The starting design is a 63-residue helical minibinder with no reliably predicted position on its target, a bacterial four helix bundle protein. All structures and binding outcomes here are computed rather than measured.

Target sequence: MRYETELRNKNRGYMNLIVWQKAMDLFGLVWQLIDEEAKIDFKLRSQLADATQSISANISEGYGRRSINEYIQFLYYALGSMAETTTRAIGLNQTKQISDARFHDLDVFHYEVENCLLRLIEKLEQKRDKGEGTSRIAEDDEDPDLLFLLQHSNTPPLHYSITTSARTNA

Starting design: LEKPRSQLRKAYEGFPEDLKKKRLLKLAQASIDATDDPEEKAFYQEVYDEVEKTDGEYPILYN

Predicted starting complex, target first:
Amino acid sequence: MRYETELRNKNRGYMNLIVWQKAMDLFGLVWQLIDEEAKIDFKLRSQLADATQSISANISEGYGRRSINEYIQFLYYALGSMAETTTRAIGLNQTKQISDARFHDLDVFHYEVENCLLRLIEKLEQKRDKGEGTSRIAEDDEDPDLLFLLQHSNTPPLHYSITTSARTNA
Amino acid sequence: LEKPRSQLRKAYEGFPEDLKKKRLLKLAQASIDATDDPEEKAFYQEVYDEVEKTDGEYPILYN
Repeated sequence: MRYETELRNKNRGYMNLIVWQKAMDLFGLVWQLIDEEAKIDFKLRSQLADATQSISANISEGYGRRSINEYIQFLYYALGSMAETTTRAIGLNQTKQISDARFHDLDVFHYEVENCLLRLIEKLEQKRDKGEGTSRIAEDDEDPDLLFLLQHSNTPPLHYSITTSARTNA
Repeated sequence: LEKPRSQLRKAYEGFPEDLKKKRLLKLAQASIDATDDPEEKAFYQEVYDEVEKTDGEYPILYN
């Protein structure tokens, strides 16, 4: 049974990852879009939400794994879910179930999240290649240099009413 | 082997078309290195080898 809490330990360190926070905000944006667009086919909206939610889920699951290789494995799963989200959003736009403006807003934010994820993967692969024996770097691999790289863009956080995690708190 | 195959397939199907091969190779390599199960390791190695030598579709992910 998980806490609904401000309690933090090493296993919850993924909540400090910028890419995880941005992936959660992306899900909030998708959920807002799905909620506001009555024209989206019921099955297709569910599939888009599933793909988007899998991004943050895979990031947090990978963070909790014992080895850096498992962490990277799950980040590639997240990257696949990133691309699936775009593909499904394109399909909704091509079939006029979402407007060009709504698709553009989603695409811009998704692009920002994707770049953060790619930089994290690259950094972890570099750390793995420097490490003897390719052992897992614990939750302590919240390296200040890596966090700085993720925050190096001057892109401000997106402001969406549903992007708060209030509705996704368990 | 159904779970490893299914997970690879789902990620692969999401990758952009022009990056499918490159990302699947990196995913397969990370998967080889992550597992201690000899049967899974052999499966992931087989995926890597097939993807490395082909530029098309990869039926190993579906069967």

Each candidate applies edits to the best binder so far, called the working design, and is compared with it.

## Candidate 1

In terms of predicted binding, p.Gly14Ser + p.Leu27Phe + p.Ala30Met is a step backward. The edits replace a loop glycine and enlarge two side chains in the binder's helix 2. Neither design docks convincingly, so contacts cannot explain the decline. The starting design stays.

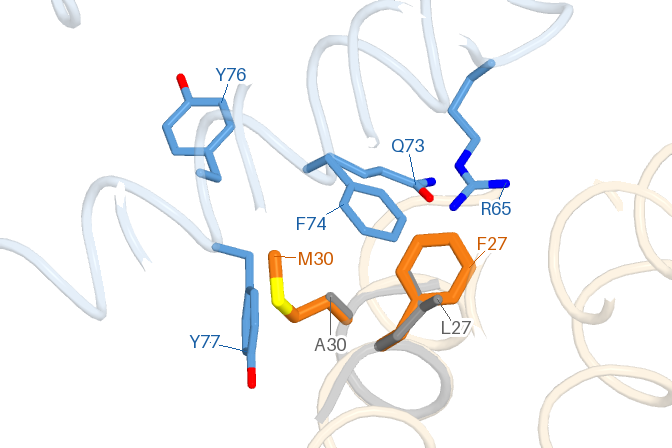
The p.Ala30Met and p.Leu27Phe sites near target Gln73, Tyr76 and Tyr77, with the old binder overlaid on the new pose (old side chains gray, new orange, target residues blue). Only one of the repeated predictions is pictured each time, with dashes for its possible hydrogen bonds; the text counts only contacts that most of the models share.

## Candidate 2

p.Lys10Arg + p.Leu19Glu + p.Arg23Trp is predicted to improve binding greatly. A defined pose appears, with Arg10 in binder helix 1 forming salt bridges to target Asp50 and Glu84. Trp23 in helix 2 rests against target Tyr76, Leu79 and Leu118, a hydrophobic patch that plausibly suits a ring better than a charge. The loop residue Glu19 makes no lasting contact. All three edits carry forward, their individual effects unresolved.

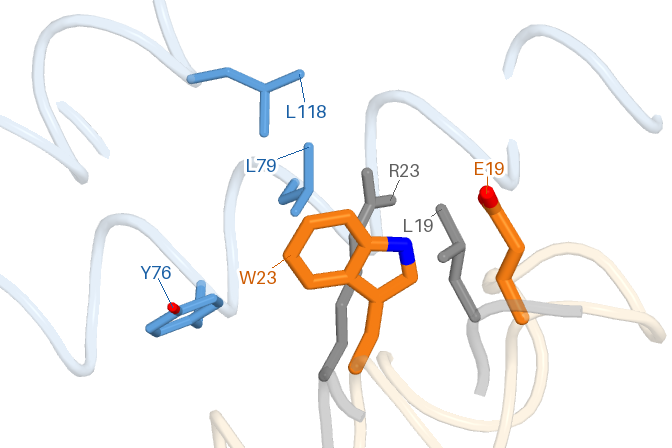
The p.Arg23Trp and p.Leu19Glu sites, with target Tyr76, Leu79 and Leu118.

## Candidate 3

p.Trp23Phe + p.Leu25Lys + p.Lys26Arg + p.Ala30Val on the binder sends predicted binding sharply up. Phe23 keeps only target Tyr76 from tryptophan's patch, and position 25 stays off the interface. Arg26 still lies against target Tyr76, adding a hydrogen bond to it and a salt bridge to Glu125. Val30 reaches target Ile72 as well as Gln73 and Tyr76, perhaps filling space that alanine leaves empty. Binder Phe15 also replaces Pro16 against target Ala83. This becomes the working design.

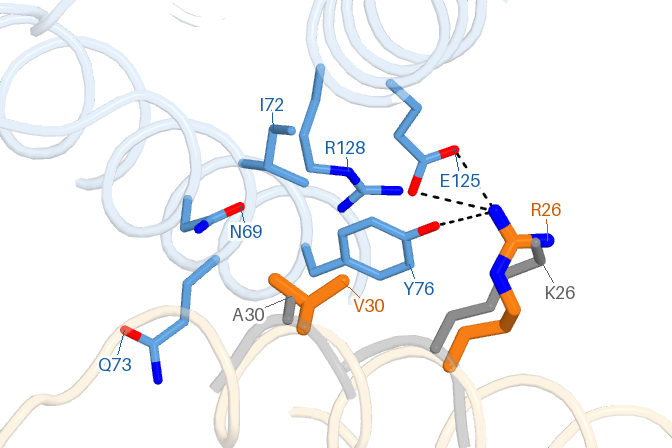
The p.Ala30Val and p.Lys26Arg sites beside target Ile72, Gln73, Tyr76 and Glu125.

## Candidate 4

For modelled binding, p.Phe15Asn + p.Phe23Gly is a large step backward. In the working design, Phe15 covers target Leu79, Gly80 and Ala83, while Phe23 meets target Tyr76. Without these rings no dependable pose remains, likely because asparagine and glycine bury much less nonpolar surface. The edits are dropped.

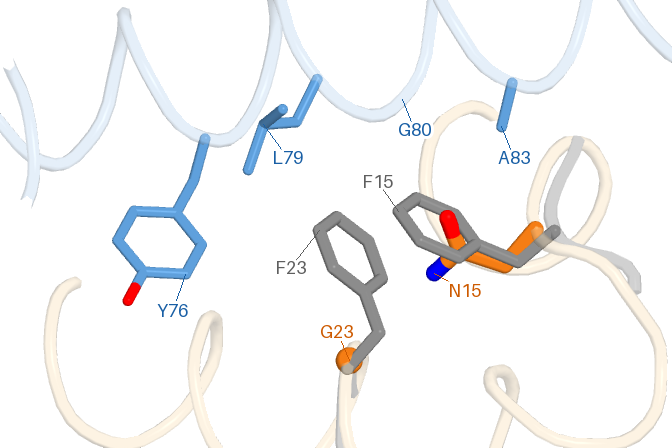
The p.Phe15Asn + p.Phe23Gly variant overlaid on the earlier pose, with target Tyr76, Leu79, Gly80 and Ala83.

## Candidate 5

p.Gln7Ile + p.Leu27Asp is expected to impair binding severely. Binder Gln7 and Leu27 both lean on target Tyr77 beforehand, with Leu27 also touching Tyr76. The candidate cannot be placed reliably and is set aside. Burying a charged aspartate against these rings may be costly, though the change at position 7 could contribute too.

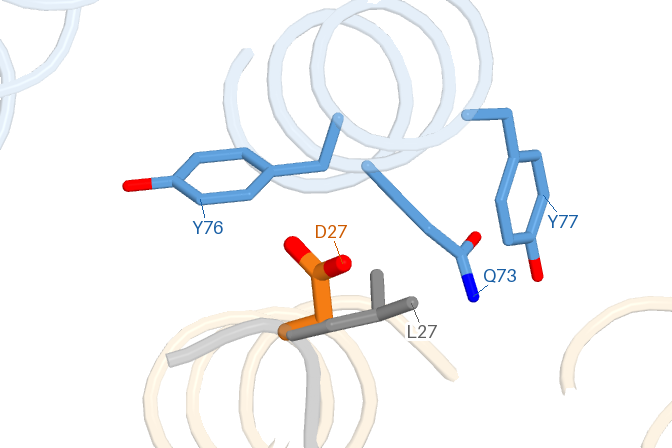
The p.Leu27Asp site overlaid on the earlier pose, near target Gln73, Tyr76 and Tyr77.

## Candidate 6

p.Gln29Lys + p.Thr54Asn + p.Asp55Asn on the binder leaves computed binding about flat. None of these helix 2 and loop positions engages the target before or after, which probably explains their tolerance. The working design is unchanged.

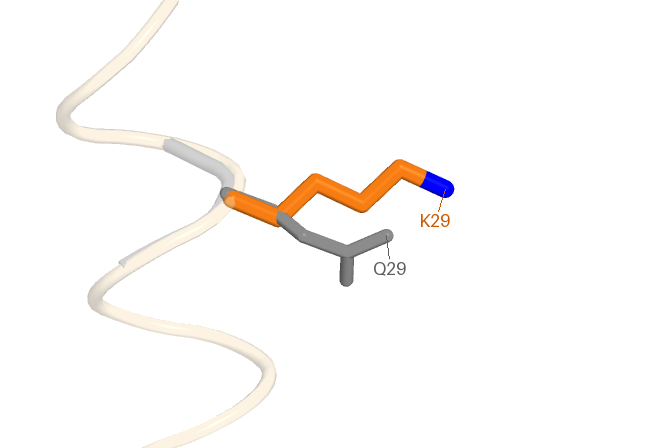
The p.Gln29Lys site, with no target residue close enough to draw.

## Candidate 7

In terms of predicted binding, p.Arg10Lys + p.Val30Ala is a step backward. Lys10 only grazes target Glu84, whereas arginine pairs with both Asp50 and Glu84. Ala30 keeps target Tyr76 but loses Ile72 and Gln73.

Binder Arg26 also loses its polar links to target Tyr76 and Glu125, and binder Tyr44 its hydrogen bond to target Gln73. A new salt bridge from binder Asp33 to target Arg128 apparently cannot compensate. Neither reversion is kept.

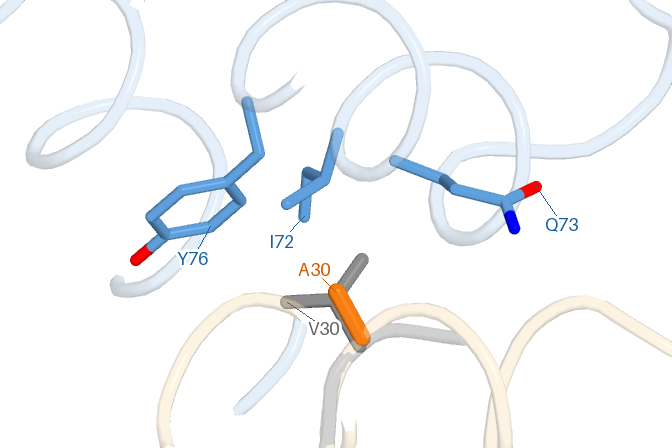
The p.Val30Ala site near target Ile72, Gln73 and Tyr76, with the old binder overlaid on the new pose.

## Candidate 8

p.Pro59Lys + p.Tyr62Lys is predicted to improve binding. Both positions lie in the binder's terminal loop, without stable target contacts in either design. The polar links of binder Arg26 and Tyr44 disappear here too, so the contacts do not explain the gain. Added positive charge or altered loop flexibility might contribute. Both lysines enter the working design.

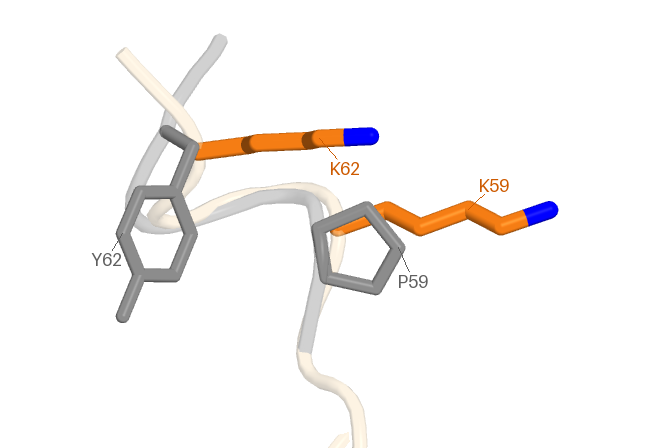
The p.Pro59Lys and p.Tyr62Lys sites, with the old binder overlaid on the new pose and no target residue near enough to draw.

## Candidate 9

p.Asp18Leu + p.Val30Met + p.Asp33Ser on the binder brings modelled binding far down. The longer Met30 retains target Ile72 and Tyr76 but trades Gln73 for Asn69 and Arg128, possibly fitting less snugly than valine. Ser33 keeps the backbone hydrogen bond to target Asn69 but loses aspartate's packing there. Binder position 18 remains uninvolved. Although the polar links of binder Arg26 and Tyr44 return, the candidate is discarded.

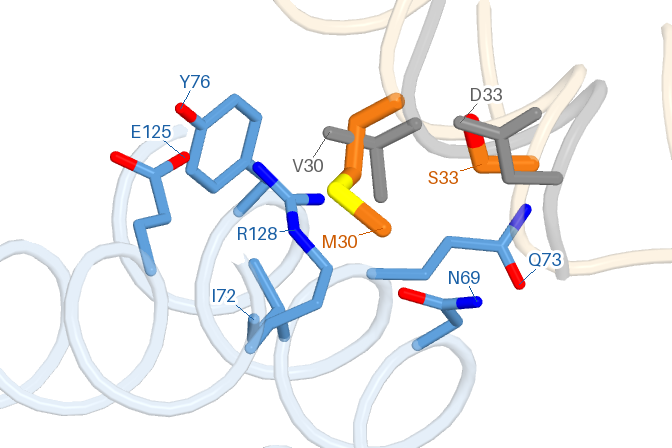
The p.Val30Met and p.Asp33Ser sites among target Asn69, Ile72, Gln73, Tyr76 and Arg128.

## Candidate 10

For computed binding, p.Lys3Glu + p.Phe23Tyr + p.Arg26Lys is a major setback. Phe23 in the working design touches target Tyr76 and Leu79, but Tyr23 keeps only Leu79, suggesting that its hydroxyl is poorly accommodated. Lys26 stays against target Tyr76 and gains a salt bridge to Glu125, while position 3 remains free.

Losses spread along the binder: Gly14 gives up its backbone hydrogen bond to target Thr87, Phe15 leaves target Ala83, and Val30 leaves target Tyr76. The working design stands.

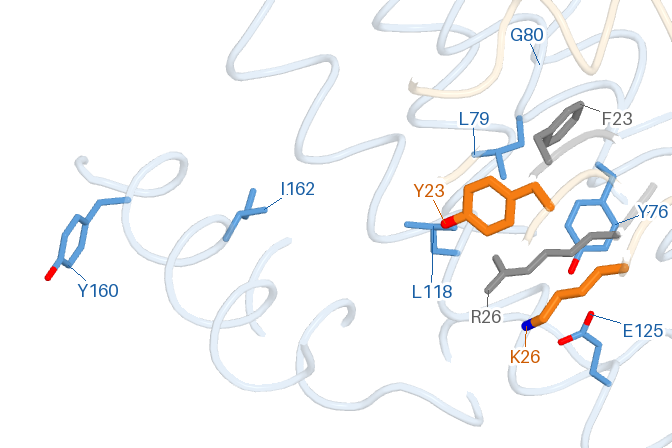
The p.Phe23Tyr and p.Arg26Lys sites with target Tyr76, Leu79 and Glu125.

## Candidate 11

p.Ser6Arg + p.Phe23Arg + p.Lys62Tyr + p.Asn63Asp is predicted to weaken binding greatly. Arg23 touches target Tyr76 but not Leu79, and the other edited positions remain out of steady contact. The pose shifts, and binder Gly14, Phe15 and Val30 suffer the same losses as in candidate 10, despite new contacts from binder Ala11, Phe15 and Arg26. Charge at the hydrophobic patch is one plausible cause. Nothing carries forward.

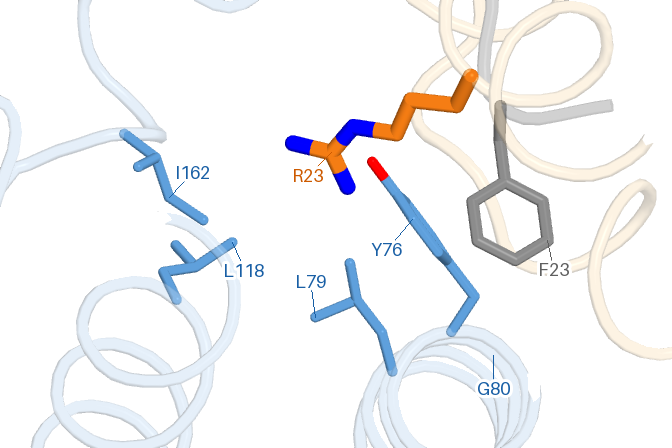
The p.Phe23Arg site beside target Tyr76, Leu79 and Leu118.

## Candidate 12

p.Lys20Arg + p.Phe23Arg + p.Arg26Lys + p.Ala28Val on the binder sends expected binding steeply down. Arg23 merely brushes target Tyr76 and Leu79, and Lys26 exchanges packing against target Tyr76 for a salt bridge to Glu125. Positions 20 and 28 stay outside the interface. The losses at binder Gly14, Phe15 and Val30 recur, suggesting that changes in helix 2 unsettle the adjoining loop. The edits are not retained.

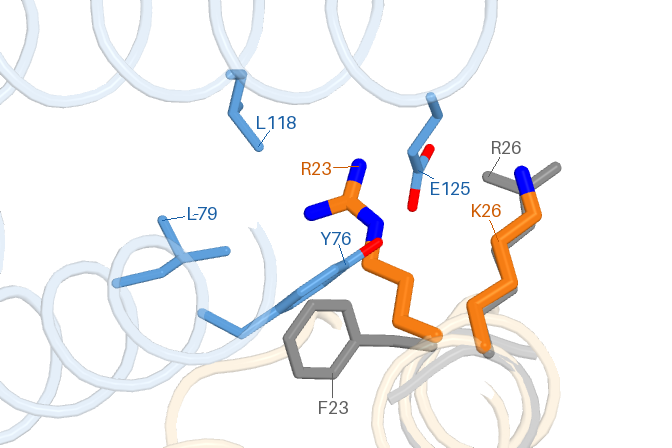
The p.Phe23Arg and p.Arg26Lys sites near target Tyr76, Leu79 and Glu125, with the old binder overlaid on the new pose.

## Candidate 13

In terms of modelled binding, p.Gln7Leu + p.Pro16Met + p.Val30Arg + p.Tyr44Phe is a large step backward. No credible pose remains. Beforehand, binder Gln7 rests on target Tyr77, binder Tyr44 skims target Gln73 and Tyr77, and binder Pro16 has no steady partner. A long, charged arginine may not fit where Val30 nestles against the target, but its effect is not isolated. The working design stays.

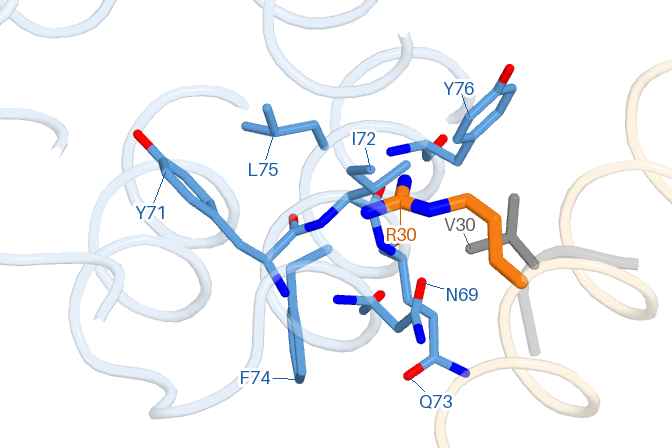
The p.Val30Arg site overlaid on the earlier pose, among target Ile72, Gln73 and Tyr76.

## Candidate 14

p.Phe15Val + p.Glu19Tyr + p.Arg26Trp is expected to impair binding heavily. Val15 retains target Ala83 but loses Leu79 and Gly80. Trp26 lies against target Tyr76 as arginine does, and position 19 still has no partner. Reduced coverage at position 15 is a likely contributor, since a broad ring can lie across the shallow surface a helical glycine leaves. The candidate is dropped.

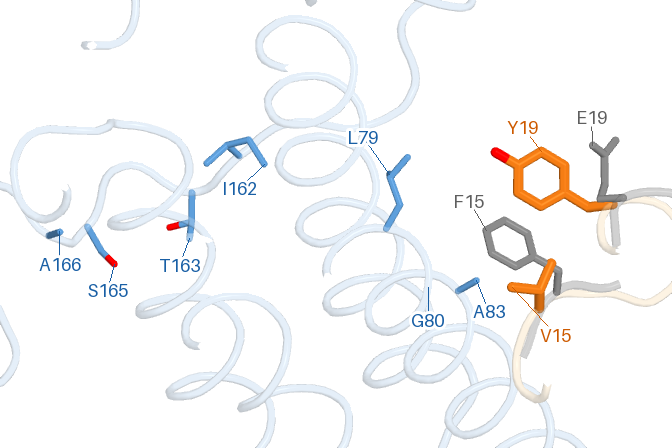
The p.Phe15Val and p.Glu19Tyr sites with target Leu79, Gly80 and Ala83.

## Candidate 15

p.Glu19Leu + p.Phe23Arg + p.Arg26Lys + p.Val30Ala on the binder takes predicted binding far down. Arg23 keeps target Tyr76 and Leu79, Lys26 adds a salt bridge to target Glu125, and position 19 stays free. Ala30 reaches only target Ile72. The backbone hydrogen bonds to target Thr87 and Asn69 vanish, as does binder Phe15's contact with target Ala83. Arginine may thus touch the same neighbors as phenylalanine without supporting the same fit. The working design is retained.

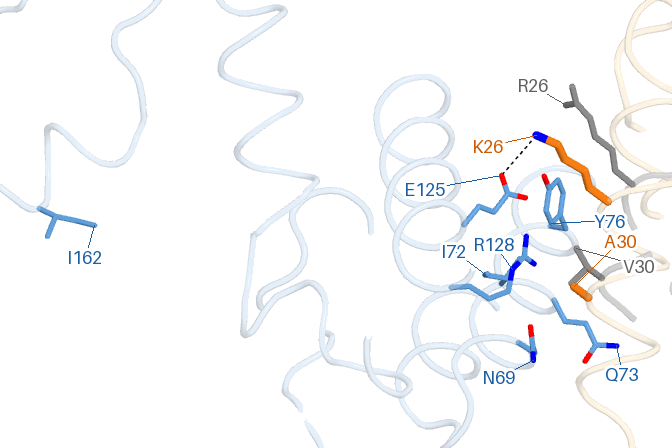
The p.Val30Ala and p.Arg26Lys sites beside target Ile72, Gln73, Tyr76 and Glu125.

## Candidate 16

For computed binding, p.Pro4Leu + p.Gln7Pro + p.Arg10Ala + p.Phe23Leu is a steep step backward. The binder no longer has a reliable placement. Proline may distort helix 1 where Gln7 meets target Tyr77, and leucine may cover target Tyr76 and Leu79 less well than a ring. Binder Pro4 and, by this stage, Arg10 have no persistent contacts to lose. These edits are left out.

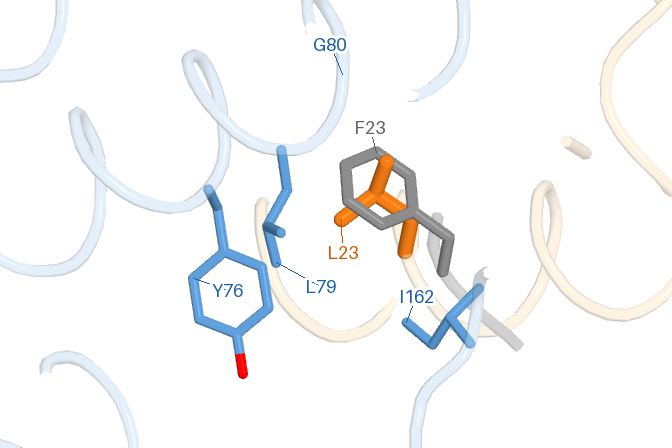
The p.Phe23Leu site overlaid on the earlier pose, near target Tyr76, Leu79 and Gly80.

## The resulting design

Candidate 8 is the best overall, with a confidently modelled interface and far better predicted binding than the start. It carries p.Lys10Arg + p.Leu19Glu + p.Arg23Phe + p.Leu25Lys + p.Lys26Arg + p.Ala30Val + p.Pro59Lys + p.Tyr62Lys.

Final design: LEKPRSQLRRAYEGFPEDEKKKFLKRLAQVSIDATDDPEEKAFYQEVYDEVEKTDGEYKILKN

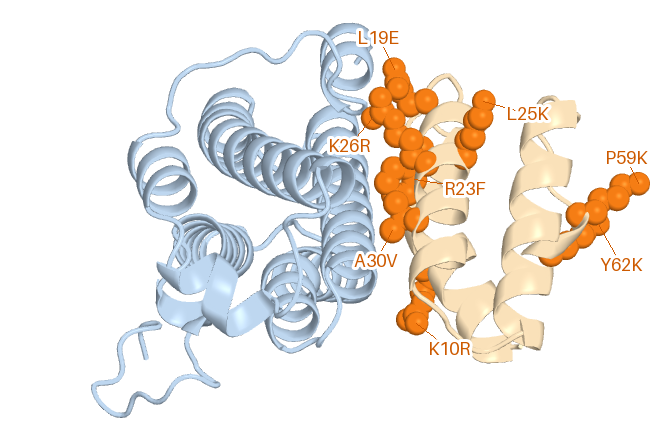
The whole final complex, with the target pale blue, the binder pale orange and side chains that differ from the start as orange spheres.

The predictions favor a binder that covers the target's helical face from Asn69 to Thr87 with well-sized nonpolar side chains. That means phenylalanine at 15 over target Leu79, Gly80 and Ala83, phenylalanine at 23 against Tyr76 and Leu79, leucine at 27 against Tyr77, and compact valine at 30 among Ile72, Gln73 and Tyr76.

Around this core, binder Gln7 and Arg26 rest on target Tyr77 and Tyr76 respectively, and the small Ala34 fits against target Asn69, Glu70 and Gln73. Hydrogen bonds join binder Gly14, Ser31 and Asp33 to target Thr87, Gln73 and Asn69, in that order. Binder Arg10, Lys59 and Lys62 accompany predicted gains, although they lack steady contacts in the final model.

Because the edits come in groups, preferences at single positions remain inferences. The predictions disfavor shrinking either phenylalanine, putting charge at 23, 27 or 30, making residue 30 larger or smaller, and gaining a salt bridge to target Glu125 at the expense of the central packing.